The binder, an antibody Fv, covers a largely acidic surface formed by two helices and the loop between them on a PTS EIIA type-4 domain-containing protein from Bacillota. All structures here are models, and computation, rather than experiment, decides whether a swap strengthens, weakens or maintains binding.

Target sequence: MIHILVAAHAKVGVNILLGAEFILGQQERTHSIEYQVGDNLNLLKMQFQEVFDGLGEEDSLLIFIDLYGGSLCNVAASFMSKLSKRNAVRCECISGVNLPMVLYALENRDREECGLVDLKEECLNVGLGGIRDIKAEFRL

Starting design: VH: EVQLQQSGAELVKPGASVKLSCTASGFSITDHSMHWVKQRPEQGLEWIGRILLEKGSIKYDPKFQGKATITADTSSNTAYLQLSSLTSEDTAVYYCARLAGQMYWGQGTTLTVSS VL: DIVLTQSQKFMSTSVGDRVSVTCKASQNVRTNLAWYQQKPGQSPKALIYSASNRYSGVPDRFTGSGSGTDFTLTISNVQSEDLAEYFCQQYRNSPFTFGGGTKLEIK

Predicted complex (target, then binder):
Amino acid sequence: MIHILVAAHAKVGVNILLGAEFILGQQERTHSIEYQVGDNLNLLKMQFQEVFDGLGEEDSLLIFIDLYGGSLCNVAASFMSKLSKRNAVRCECISGVNLPMVLYALENRDREECGLVDLKEECLNVGLGGIRDIKAEFRL
Amino acid sequence: EVQLQQSGAELVKPGASVKLSCTASGFSITDHSMHWVKQRPEQGLEWIGRILLEKGSIKYDPKFQGKATITADTSSNTAYLQLSSLTSEDTAVYYCARLAGQMYWGQGTTLTVSS
Amino acid sequence: DIVLTQSQKFMSTSVGDRVSVTCKASQNVRTNLAWYQQKPGQSPKALIYSASNRYSGVPDRFTGSGSGTDFTLTISNVQSEDLAEYFCQQYRNSPFTFGGGTKLEIK
């Protein structure tokens, strides 16, 4: 089963998940990590590990990060770099999270034998496709 | 650039077996399910099956059970479709494809089964 | 098995028109439905995934809609190069079946 983690500054992650649940109803196997400026980065890395340790042996994790290149992104990358080869293939991460990505992941992760890398690629597409110039789209 | 390069056309006799290949470039077949699809002019597109190496899973449409065998070789990044006990009903174009994530199709392999 | 029915096997239209290709699933597939275009002598090309999301490089005149069991591919401002056969496919449950196809002719 694919679990969803949104790791973001302040309450961005939990509120994106709440927004998704407002549209789709209650969702299981969802997680959030709240990063506050000045947080101990080692404690933050332990939070990623705690989420991952709570998974079943055949479960996998799709991680969404808000900002590329910041401290949270670096902690997520550091966490993943220390996973065993067996566990590393069970974990994928993309940045620039938006509500379309999370909605898509939640609606599609339970299709028959959904591949983790496939789902990640689909989320990237949907996330980019959901960013539109409204004046251009409506010819305003 | 992602490509799925399929083996060349085959002309074979009834009762024989054939093994078709599909070599991926631009991605690893360990990361994506690899599908095989049969097309005949009057029958449209028929899903044969797929291999999902990530989960160690191979699935077939029941009507291809015993006819088709899907395998893969990760060292050559190649998926295979073996068809056994060939009949004229096996004359078709066979495609390999990624049908999830970013979708790609091979160019197709024409198989002709004729006496 | 989930059966996909494209009720119109053949459609004829003119450049500049709007045409709709329908696909009905025998079971709820939620939004796990893709649309493909196949031009004569070519392999299929993906147009739409997840019922309504266009792949990169697919013109805006192609739009997908629907969920559950009823799905539509709409081609607005039809162009001569849209001469092709159009297939739906579900990927909710194996076998990941295709619709029978709809051949679009351009006058």
């Amino acid at each position: 089963m694919i679990h969803i983690l949104v790791a973001a500054h302040a309450k961005v992650g939990v509120n994106i998940l709440l927004g998704a649940e407002f549209i789709l109803g209650q969702q299981e196997r969802t997680h959030s990590i709240e990063y506050q400026v000045g947080d101990n980065l080692n404690l933050l890395k332990m939070q990623f590990q705690e989420v991952f340790d709570g998974l079943g042996e055949e479960d996998s994790l799709l991680i969404f990060i808000d900002l590329y290149g910041g401290s949270l992104c670096n902690v997520a990358a550091s966490f993943m770099s220390k996973l065993s080869k067996r566990n590393a293939v069970r974990c994928e991460c993309i940045s620039g999270v938006n509500l379309p990505m999370v909605l898509y992941a939640l609606e599609n992760r339970d299709r028959e034998e959904c591949g983790l890398v496939d789902l990640k690629e689909e989320c990237l597409n949907v996330g980019l496709g959901g960013i539109r110039d409204i004046k251009a789209e409506f010819r305003l | 650039e992602v490509q799925l390069q399929q083996s060349g056309a085959e002309l074979v006799k009834p009762g024989a077996s054939v093994k078709l290949s599909c070599t991926a470039s631009g991605f690893s077949i360990t990361d994506h399910s690899m599908h095989w699809v049969k097309q005949r002019p009057e029958q449209g597109l028929e899903w044969i099956g797929r291999i999902l190496l990530e989960k160690g899973s191979i699935k077939y449409d029941p009507k291809f059970q015993g006819k088709a065998t899907i395998t893969a070789d990760t060292s050559s990044n190649t998926a295979y479709l073996q068809l056994s006990s060939l009949t004229s009903e096996d004359t078709a174009v066979y495609y390999c494809a990624r049908l999830a994530g970013q979708m790609y199709w091979g160019q197709g392999t024409t198989l002709t089964v004729s006496s | 098995d989930i059966v996909l029915t494209q009720s119109q096997k053949f459609m004829s239209t003119s450049v500049g028109d709007r045409v709709s290709v329908t696909c009905k699933a025998s079971q709820n597939v939620r939004t796990n439905l893709a649309w493909y275009q196949q031009k004569p002598g070519q392999s299929p090309k993906a147009l739409i995934y997840s019922a309504s999301n266009r792949y990169s490089g697919v013109p805006d005149r192609f739009t997908g809609s629907g969920s559950g069991t009823d799905f539509t591919l709409t081609i607005s401002n039809v162009q001569s190069e849209d001469l092709a056969e159009y297939f739906c496919q579900q990927y909710r449950n194996s076998p990941f079946t295709f619709g029978g196809g709809t051949k679009l002719e351009i006058k």

Numbering is sequential along each chain. Binder residues are marked VH or VL, and unmarked residues belong to the target. Each mutant is built on, and compared with, the best design so far.

## VH positions 57 and 101

What does VH S57D/G101E do to the starting design? Computed binding goes down sharply. Originally, VH Ser57 in CDR-H2 hydrogen-bonds to Glu113, and the backbone of VH Gly101 in CDR-H3 to Glu122. The mutant cannot be placed reliably on the target, so its contacts are unknown. Both swaps put an acid where a glutamate is the partner, making repulsion plausible.

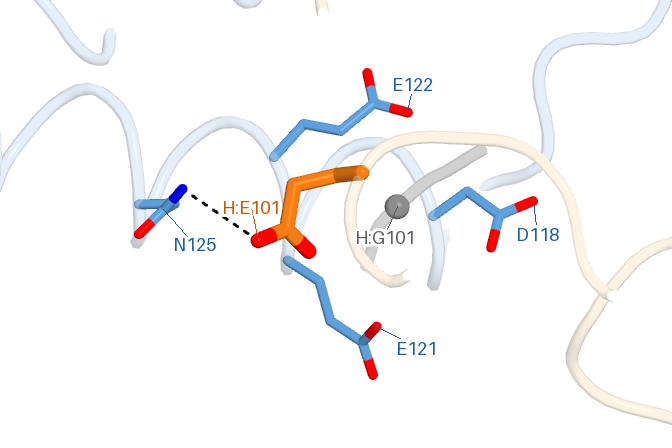
VH G101E is shown with target Asp118, Glu121, Glu122 and Asn125, with the old side chain gray, the new one orange and target residues blue. Dashes in these pictures mark polar contacts in a single prediction; some don't hold up in repeat predictions, and the text doesn't count them.

## VH positions 100 and 102

How does VH A100F/Q102N compare? It is expected to be a stronger binder and becomes the best design so far. In CDR-H3, VH Ala100 rests against Asp118, whereas the phenylalanine also reaches Glu113. VH Asn102 keeps the glutamine's backbone hydrogen bond to Glu121 and its bond to Asn125. The ring may help by covering more surface, although the swaps are not tested separately.

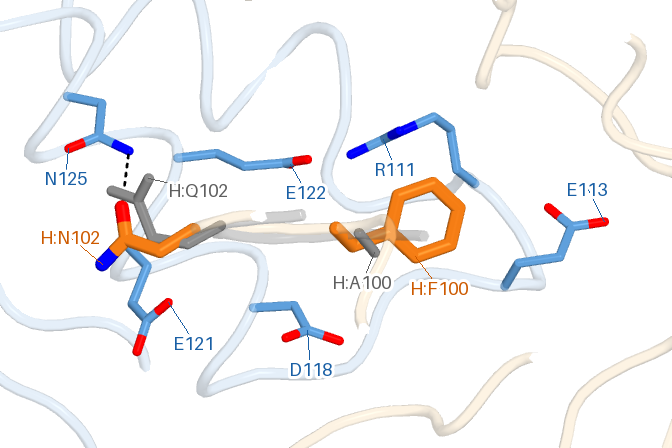
VH A100F/Q102N is shown with target Arg111, Glu113, Asp118, Glu121, Glu122 and Asn125.

## VH position 101

What is the effect of VH G101D? The predicted effect is strongly negative. The glycine's backbone bond to Glu122 gives way to an aspartate pressed against that residue and close to the like charges of Asp118 and Glu121. VH Phe100 loses Asp118, and VH Asn102 loses its backbone bond to Glu121. Added bulk and charge probably disturb the whole loop.

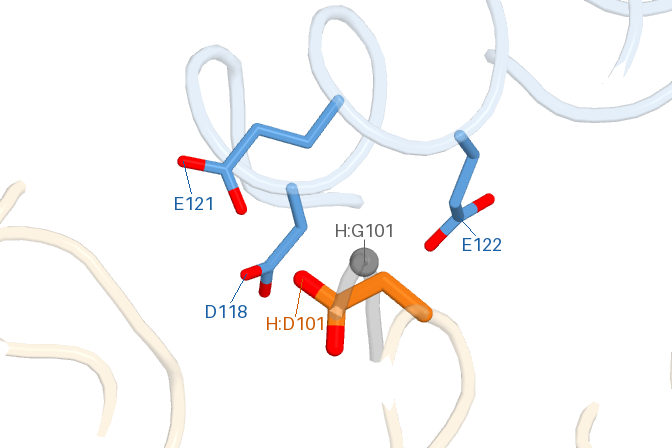
VH G101D is shown with target Asp118, Glu121 and Glu122.

## VL position 49

Does VL Y49N change anything? It is predicted to be harmless, with no clear gain, and is not kept. The framework tyrosine lies against Asn125 and hydrogen-bonds to its backbone, while the shorter asparagine only grazes it. Those tyrosine contacts apparently contribute little overall.

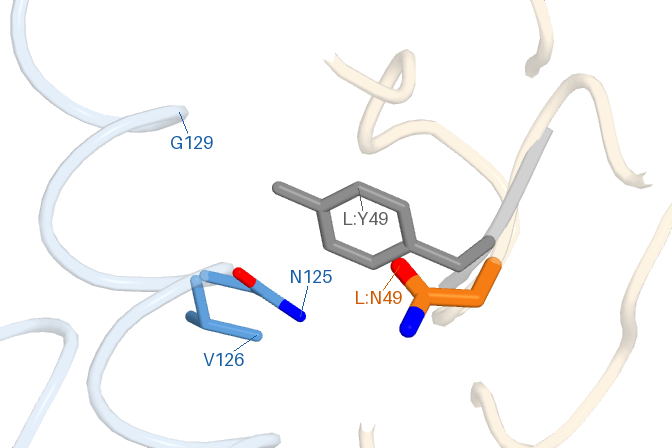
VL Y49N is shown with target Asn125, Val126 and Gly129.

## VH positions 33 and 102

How does VH S33D/N102K fare? Computed binding goes down. VH Ser33 in CDR-H1 hydrogen-bonds to Asp118 through both backbone and side chain, and the aspartate replaces these bonds with a like charge. VH Lys102 might seem suited to Glu121, but it hardly reaches it and gives up the asparagine's bonds to Glu121 and Asn125. Either swap could be responsible.

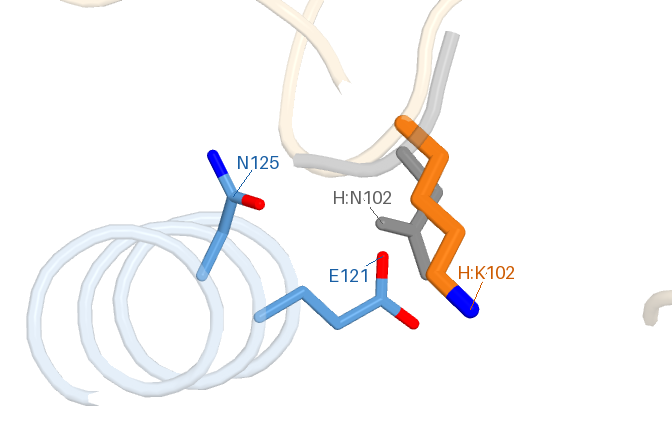
VH N102K is shown with target Glu121 and Asn125.

## VH positions 98 and 102

What follows from VH R98N/N102E? This mutant is expected to be a much weaker binder. VH Arg98 in CDR-H3 forms a salt bridge with Glu121, but the asparagine finds no lasting partner. VH Glu102 keeps the backbone bond to Glu121 while bringing a negative charge beside it and losing Asn125. Together, the swaps probably turn attraction into repulsion.

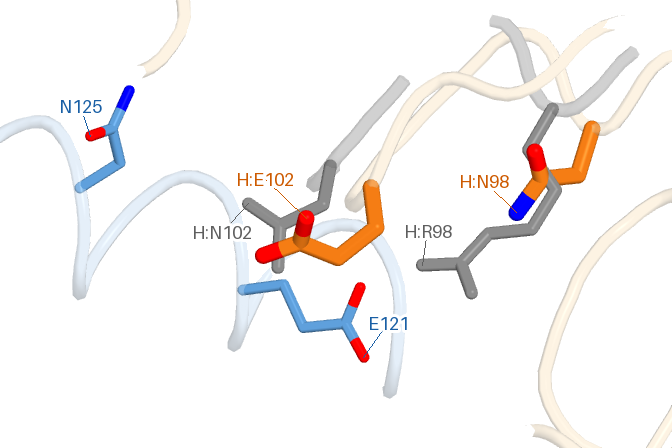
VH R98N/N102E is shown with target Glu121 and Asn125.

## VH position 102

Where does VH N102Y leave binding? The swap is predicted to be harmful. Tyrosine retains the backbone bond to Glu121 and lies against that residue, but the hydrogen bond to Asn125 disappears. VH Ser33 also loses its backbone bond to Asp118. A compact amide seems to fit here better than a large ring.

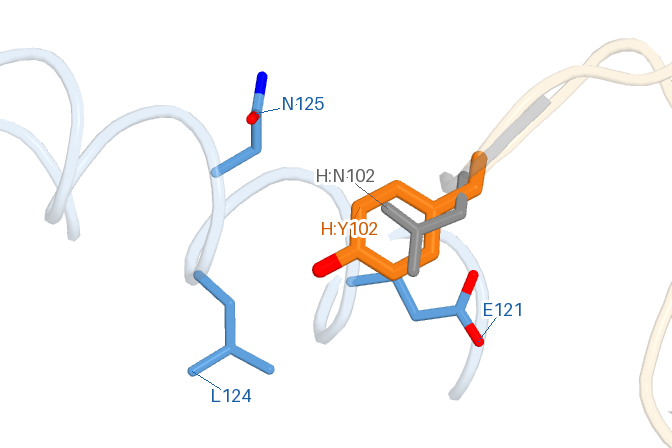
VH N102Y is shown with target Glu121, Leu124 and Asn125.

## VH position 98

What happens with VH R98K? Computed binding holds about steady, and the arginine stays. Lysine makes the same salt bridge with Glu121, which suggests that a positive charge within reach matters more than the shape of the group carrying it.

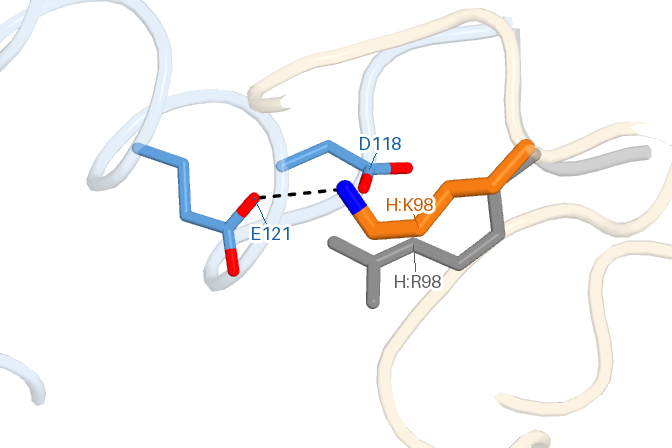
VH R98K is shown with target Asp118 and Glu121.

## VH positions 55 and 101

How does VH K55Y/G101H turn out? Its predicted effect is heavily negative. Beforehand, VH Lys55 in CDR-H2 hydrogen-bonds to the backbone of Cys114, and VH Gly101 bonds to Glu122. No trustworthy pose emerges for the mutant, so contacts cannot explain the result. Crowding at the glycine's position is one possibility, but the tyrosine may share the blame.

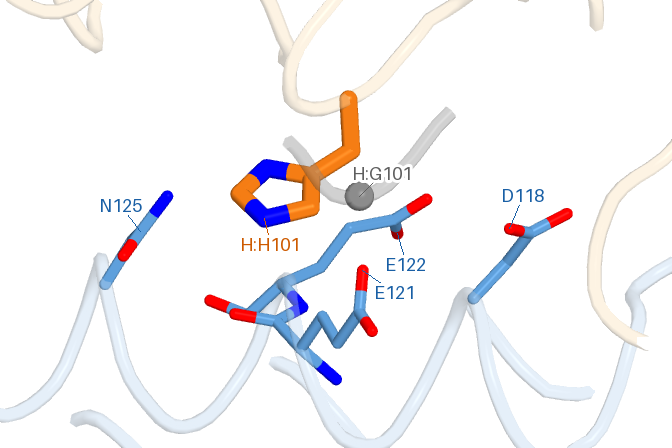
VH G101H is shown with target Asp118, Glu121, Glu122 and Asn125.

## VL positions 55 and 94

What does VL Y55N/S94D do? The pair is predicted to be harmless, though no improvement, and is left behind. Neither residue at VL position 55 in CDR-L2 holds a stable target contact. In CDR-L3, VL Ser94 hydrogen-bonds to Glu113, and the aspartate lies against it and bonds through its backbone. These contacts may offset the like charges of nearby Glu112 and Glu113.

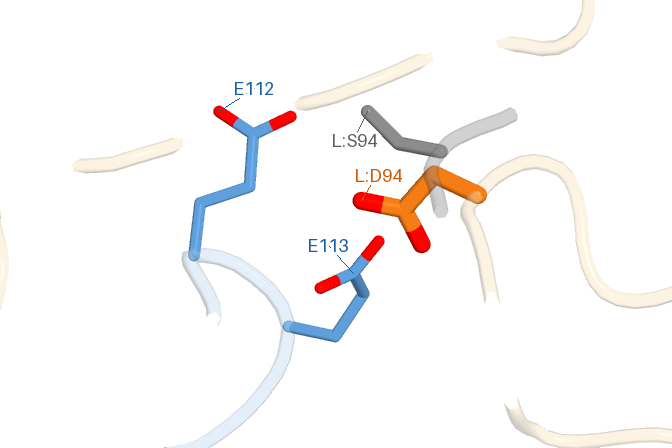
VL S94D is shown with target Glu112 and Glu113.

## VL position 49

What comes of VL Y49F? Computed binding goes up, making this the best design so far. Removing the hydroxyl costs the bond to the Asn125 backbone, but the ring now nestles against Tyr104, Glu122, Asn125 and Val126. Since asparagine is also tolerated, that bond looks dispensable. The gain probably comes from a nonpolar ring settling across a broader patch.

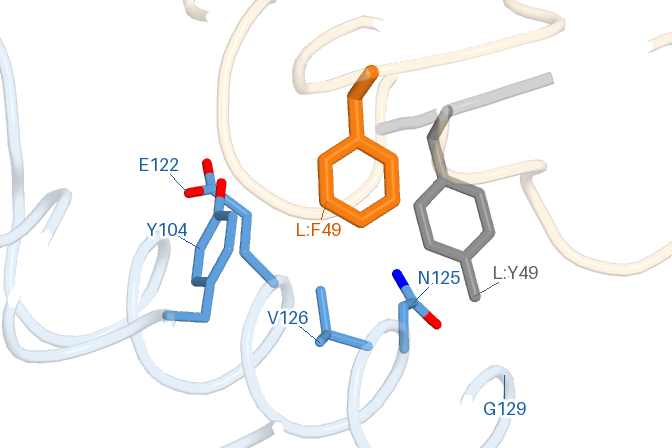
VL Y49F is shown with target Tyr104, Glu122, Asn125, Val126 and Gly129.

## VH position 32 and VL position 50

What is the result of VH H32R/VL S50L? A far weaker binder is expected. In CDR-H1, the arginine keeps the histidine's contact with Val117 and trades a hydrogen bond to Asp118 for a salt bridge with Glu121. In CDR-L2, the leucine adds Val126 to the serine's contact with Tyr104. These apparent gains do not explain the drop. However, VL Phe49 loses Tyr104 and Glu122, and VL Tyr91 loses Arg111, so the larger side chains may displace their neighbors.

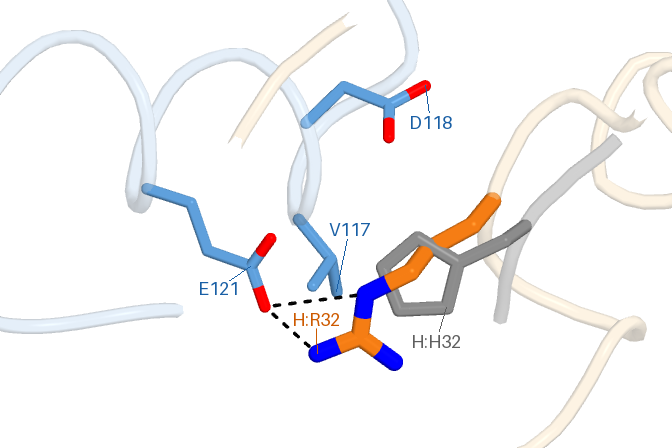
VH H32R is shown with target Val117, Asp118 and Glu121.

## VL positions 54 and 94

Does VL R54T/S94H make a difference? The predicted effect is roughly neutral, and neither swap is retained. Threonine in CDR-L2 removes a positive charge near Arg132 and just brushes Asn125. VL His94 hydrogen-bonds to Glu113, whereas the serine in this design bonds to Glu112. VH Lys59 loses its salt bridges to both glutamates while VH Arg50 gains one with Glu112, so the changes may cancel.

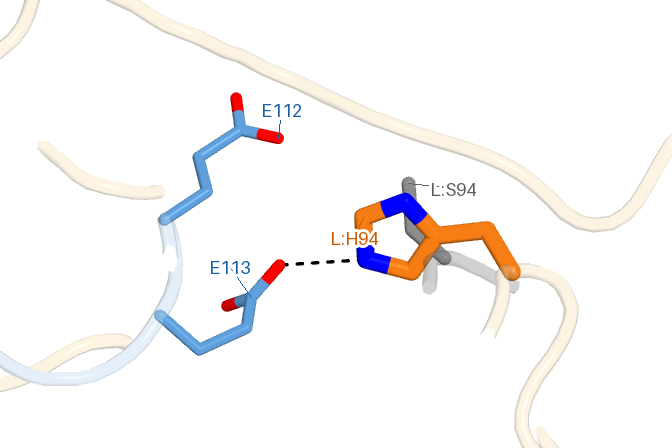
VL S94H is shown with target Glu112 and Glu113.

## VH positions 31, 100 and 102

How does VH D31R/F100N/N102I perform? It is predicted to be very harmful. VH Asp31 in CDR-H1 only skims Val117, while the arginine rests on Val89 and Val117 and pairs with Glu92. VH Asn100 keeps Asp118 and bonds to Glu121 but lacks the ring's contact with Glu113. VH Ile102 loses hold of both Glu121 and Asn125. The CDR-H3 losses plausibly outweigh the new contacts.

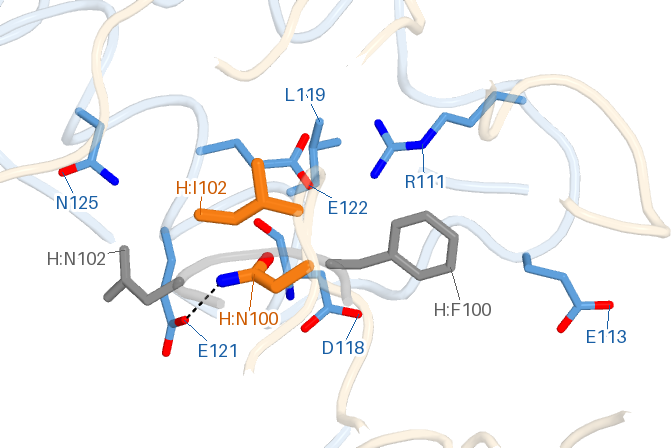
VH F100N/N102I is shown with target Arg111, Glu113, Asp118, Leu119, Glu121, Glu122 and Asn125.

## VL positions 91, 94 and 96

What is the outcome of VL Y91D/S94G/F96L? The trio is predicted to be helpful and gives the new best design so far. In CDR-L3, VL Tyr91 leans on Arg111, whereas the aspartate forms a salt bridge with it, despite lying near Glu122. VL Gly94 gives up the serine's bonds to Glu112, and VL Leu96 loses most of the phenylalanine's contact with Glu113. Elsewhere, VH Asp31 pairs with Arg90, and VH Ser33 gains bonds to Glu113 and Asp118. The smaller residues may let the interface reseat, but no single swap can be credited.

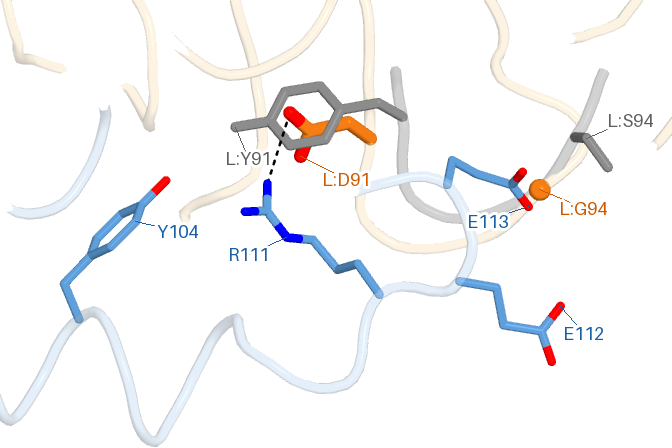
VL Y91D/S94G is shown with target Tyr104, Arg111, Glu112 and Glu113.

## VH position 30

How does binding respond to VH T30V? Computed binding is essentially unchanged, so the threonine remains. Threonine and valine are similar in shape, and both make only glancing contact with Arg90. The hydroxyl seems to have little role at this edge of the interface.

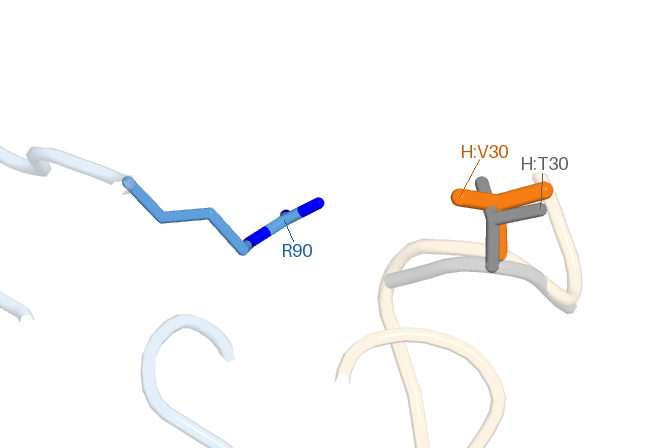
VH T30V is shown with target Arg90.

## VH position 101 and VL position 91

What does VH G101N/VL D91A bring? Computed binding goes down steeply. VH Asn101 touches and hydrogen-bonds to Glu121, but the glycine's bond to Glu122 is lost. VL Ala91 has a backbone bond to Arg111 in place of the salt bridge. Either swap could matter, though every mutant that replaces VH Gly101 fares much worse, which suggests there is little room for a side chain.

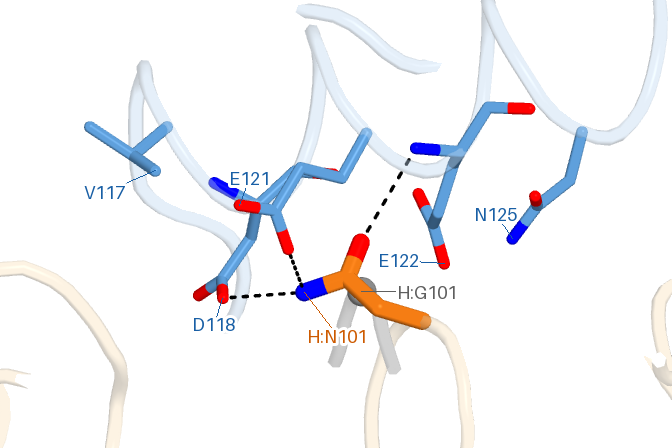
VH G101N is shown with target Val117, Asp118, Glu121, Glu122 and Asn125.

## The best design and what the target favors

The best design overall carries VH A100F/Q102N and VL Y49F/Y91D/S94G/F96L. It is expected to be a much stronger binder than the starting design, and its interface is modelled with confidence.

Final design: VH: EVQLQQSGAELVKPGASVKLSCTASGFSITDHSMHWVKQRPEQGLEWIGRILLEKGSIKYDPKFQGKATITADTSSNTAYLQLSSLTSEDTAVYYCARLFGNMYWGQGTTLTVSS VL: DIVLTQSQKFMSTSVGDRVSVTCKASQNVRTNLAWYQQKPGQSPKALIFSASNRYSGVPDRFTGSGSGTDFTLTISNVQSEDLAEYFCQQDRNGPLTFGGGTKLEIK

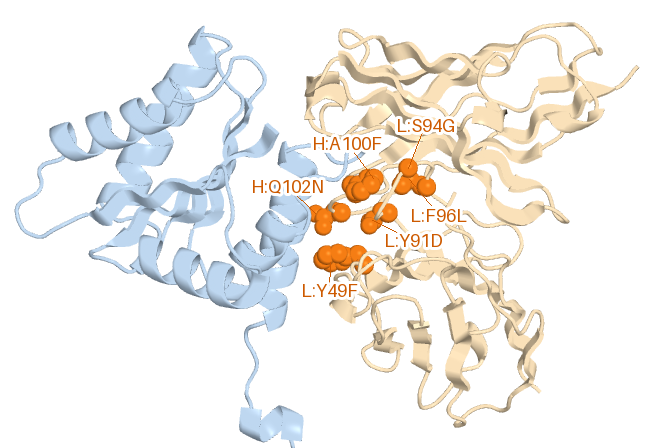
The whole final complex is shown with the target pale blue, the binder pale orange and side chains that differ from the start as orange spheres.

The predictions favor a CDR-H3 fitted closely to the target's acidic helix. That means arginine or lysine at VH 98 for Glu121, glycine at VH 101 for a backbone bond to Glu122, and a compact amide at VH 102 for Glu121 and Asn125. The preferred combination also has phenylalanine at VH 100, spanning Arg111, Glu113, Cys114 and Asp118. Alongside, VH His32 and VH Ser33 supply hydrogen bonds to Asp118.

On the light chain, the models prefer phenylalanine at VL 49, against Tyr104 and Val126. They also favor aspartate at VL 91, facing Arg111, in combination with the smaller VL Gly94 and VL Leu96. VH 30 and VL 54, 55 and 94 appear tolerant of the swaps tried.

The predictions argue against any replacement of VH Gly101, new acids beside Asp118 and Glu121, losing the bond from VH 102 to Asn125, and enlarging VH 32 and VL 50 together. Even on this charged surface, a new salt bridge appears worthwhile only when the surrounding fit is preserved.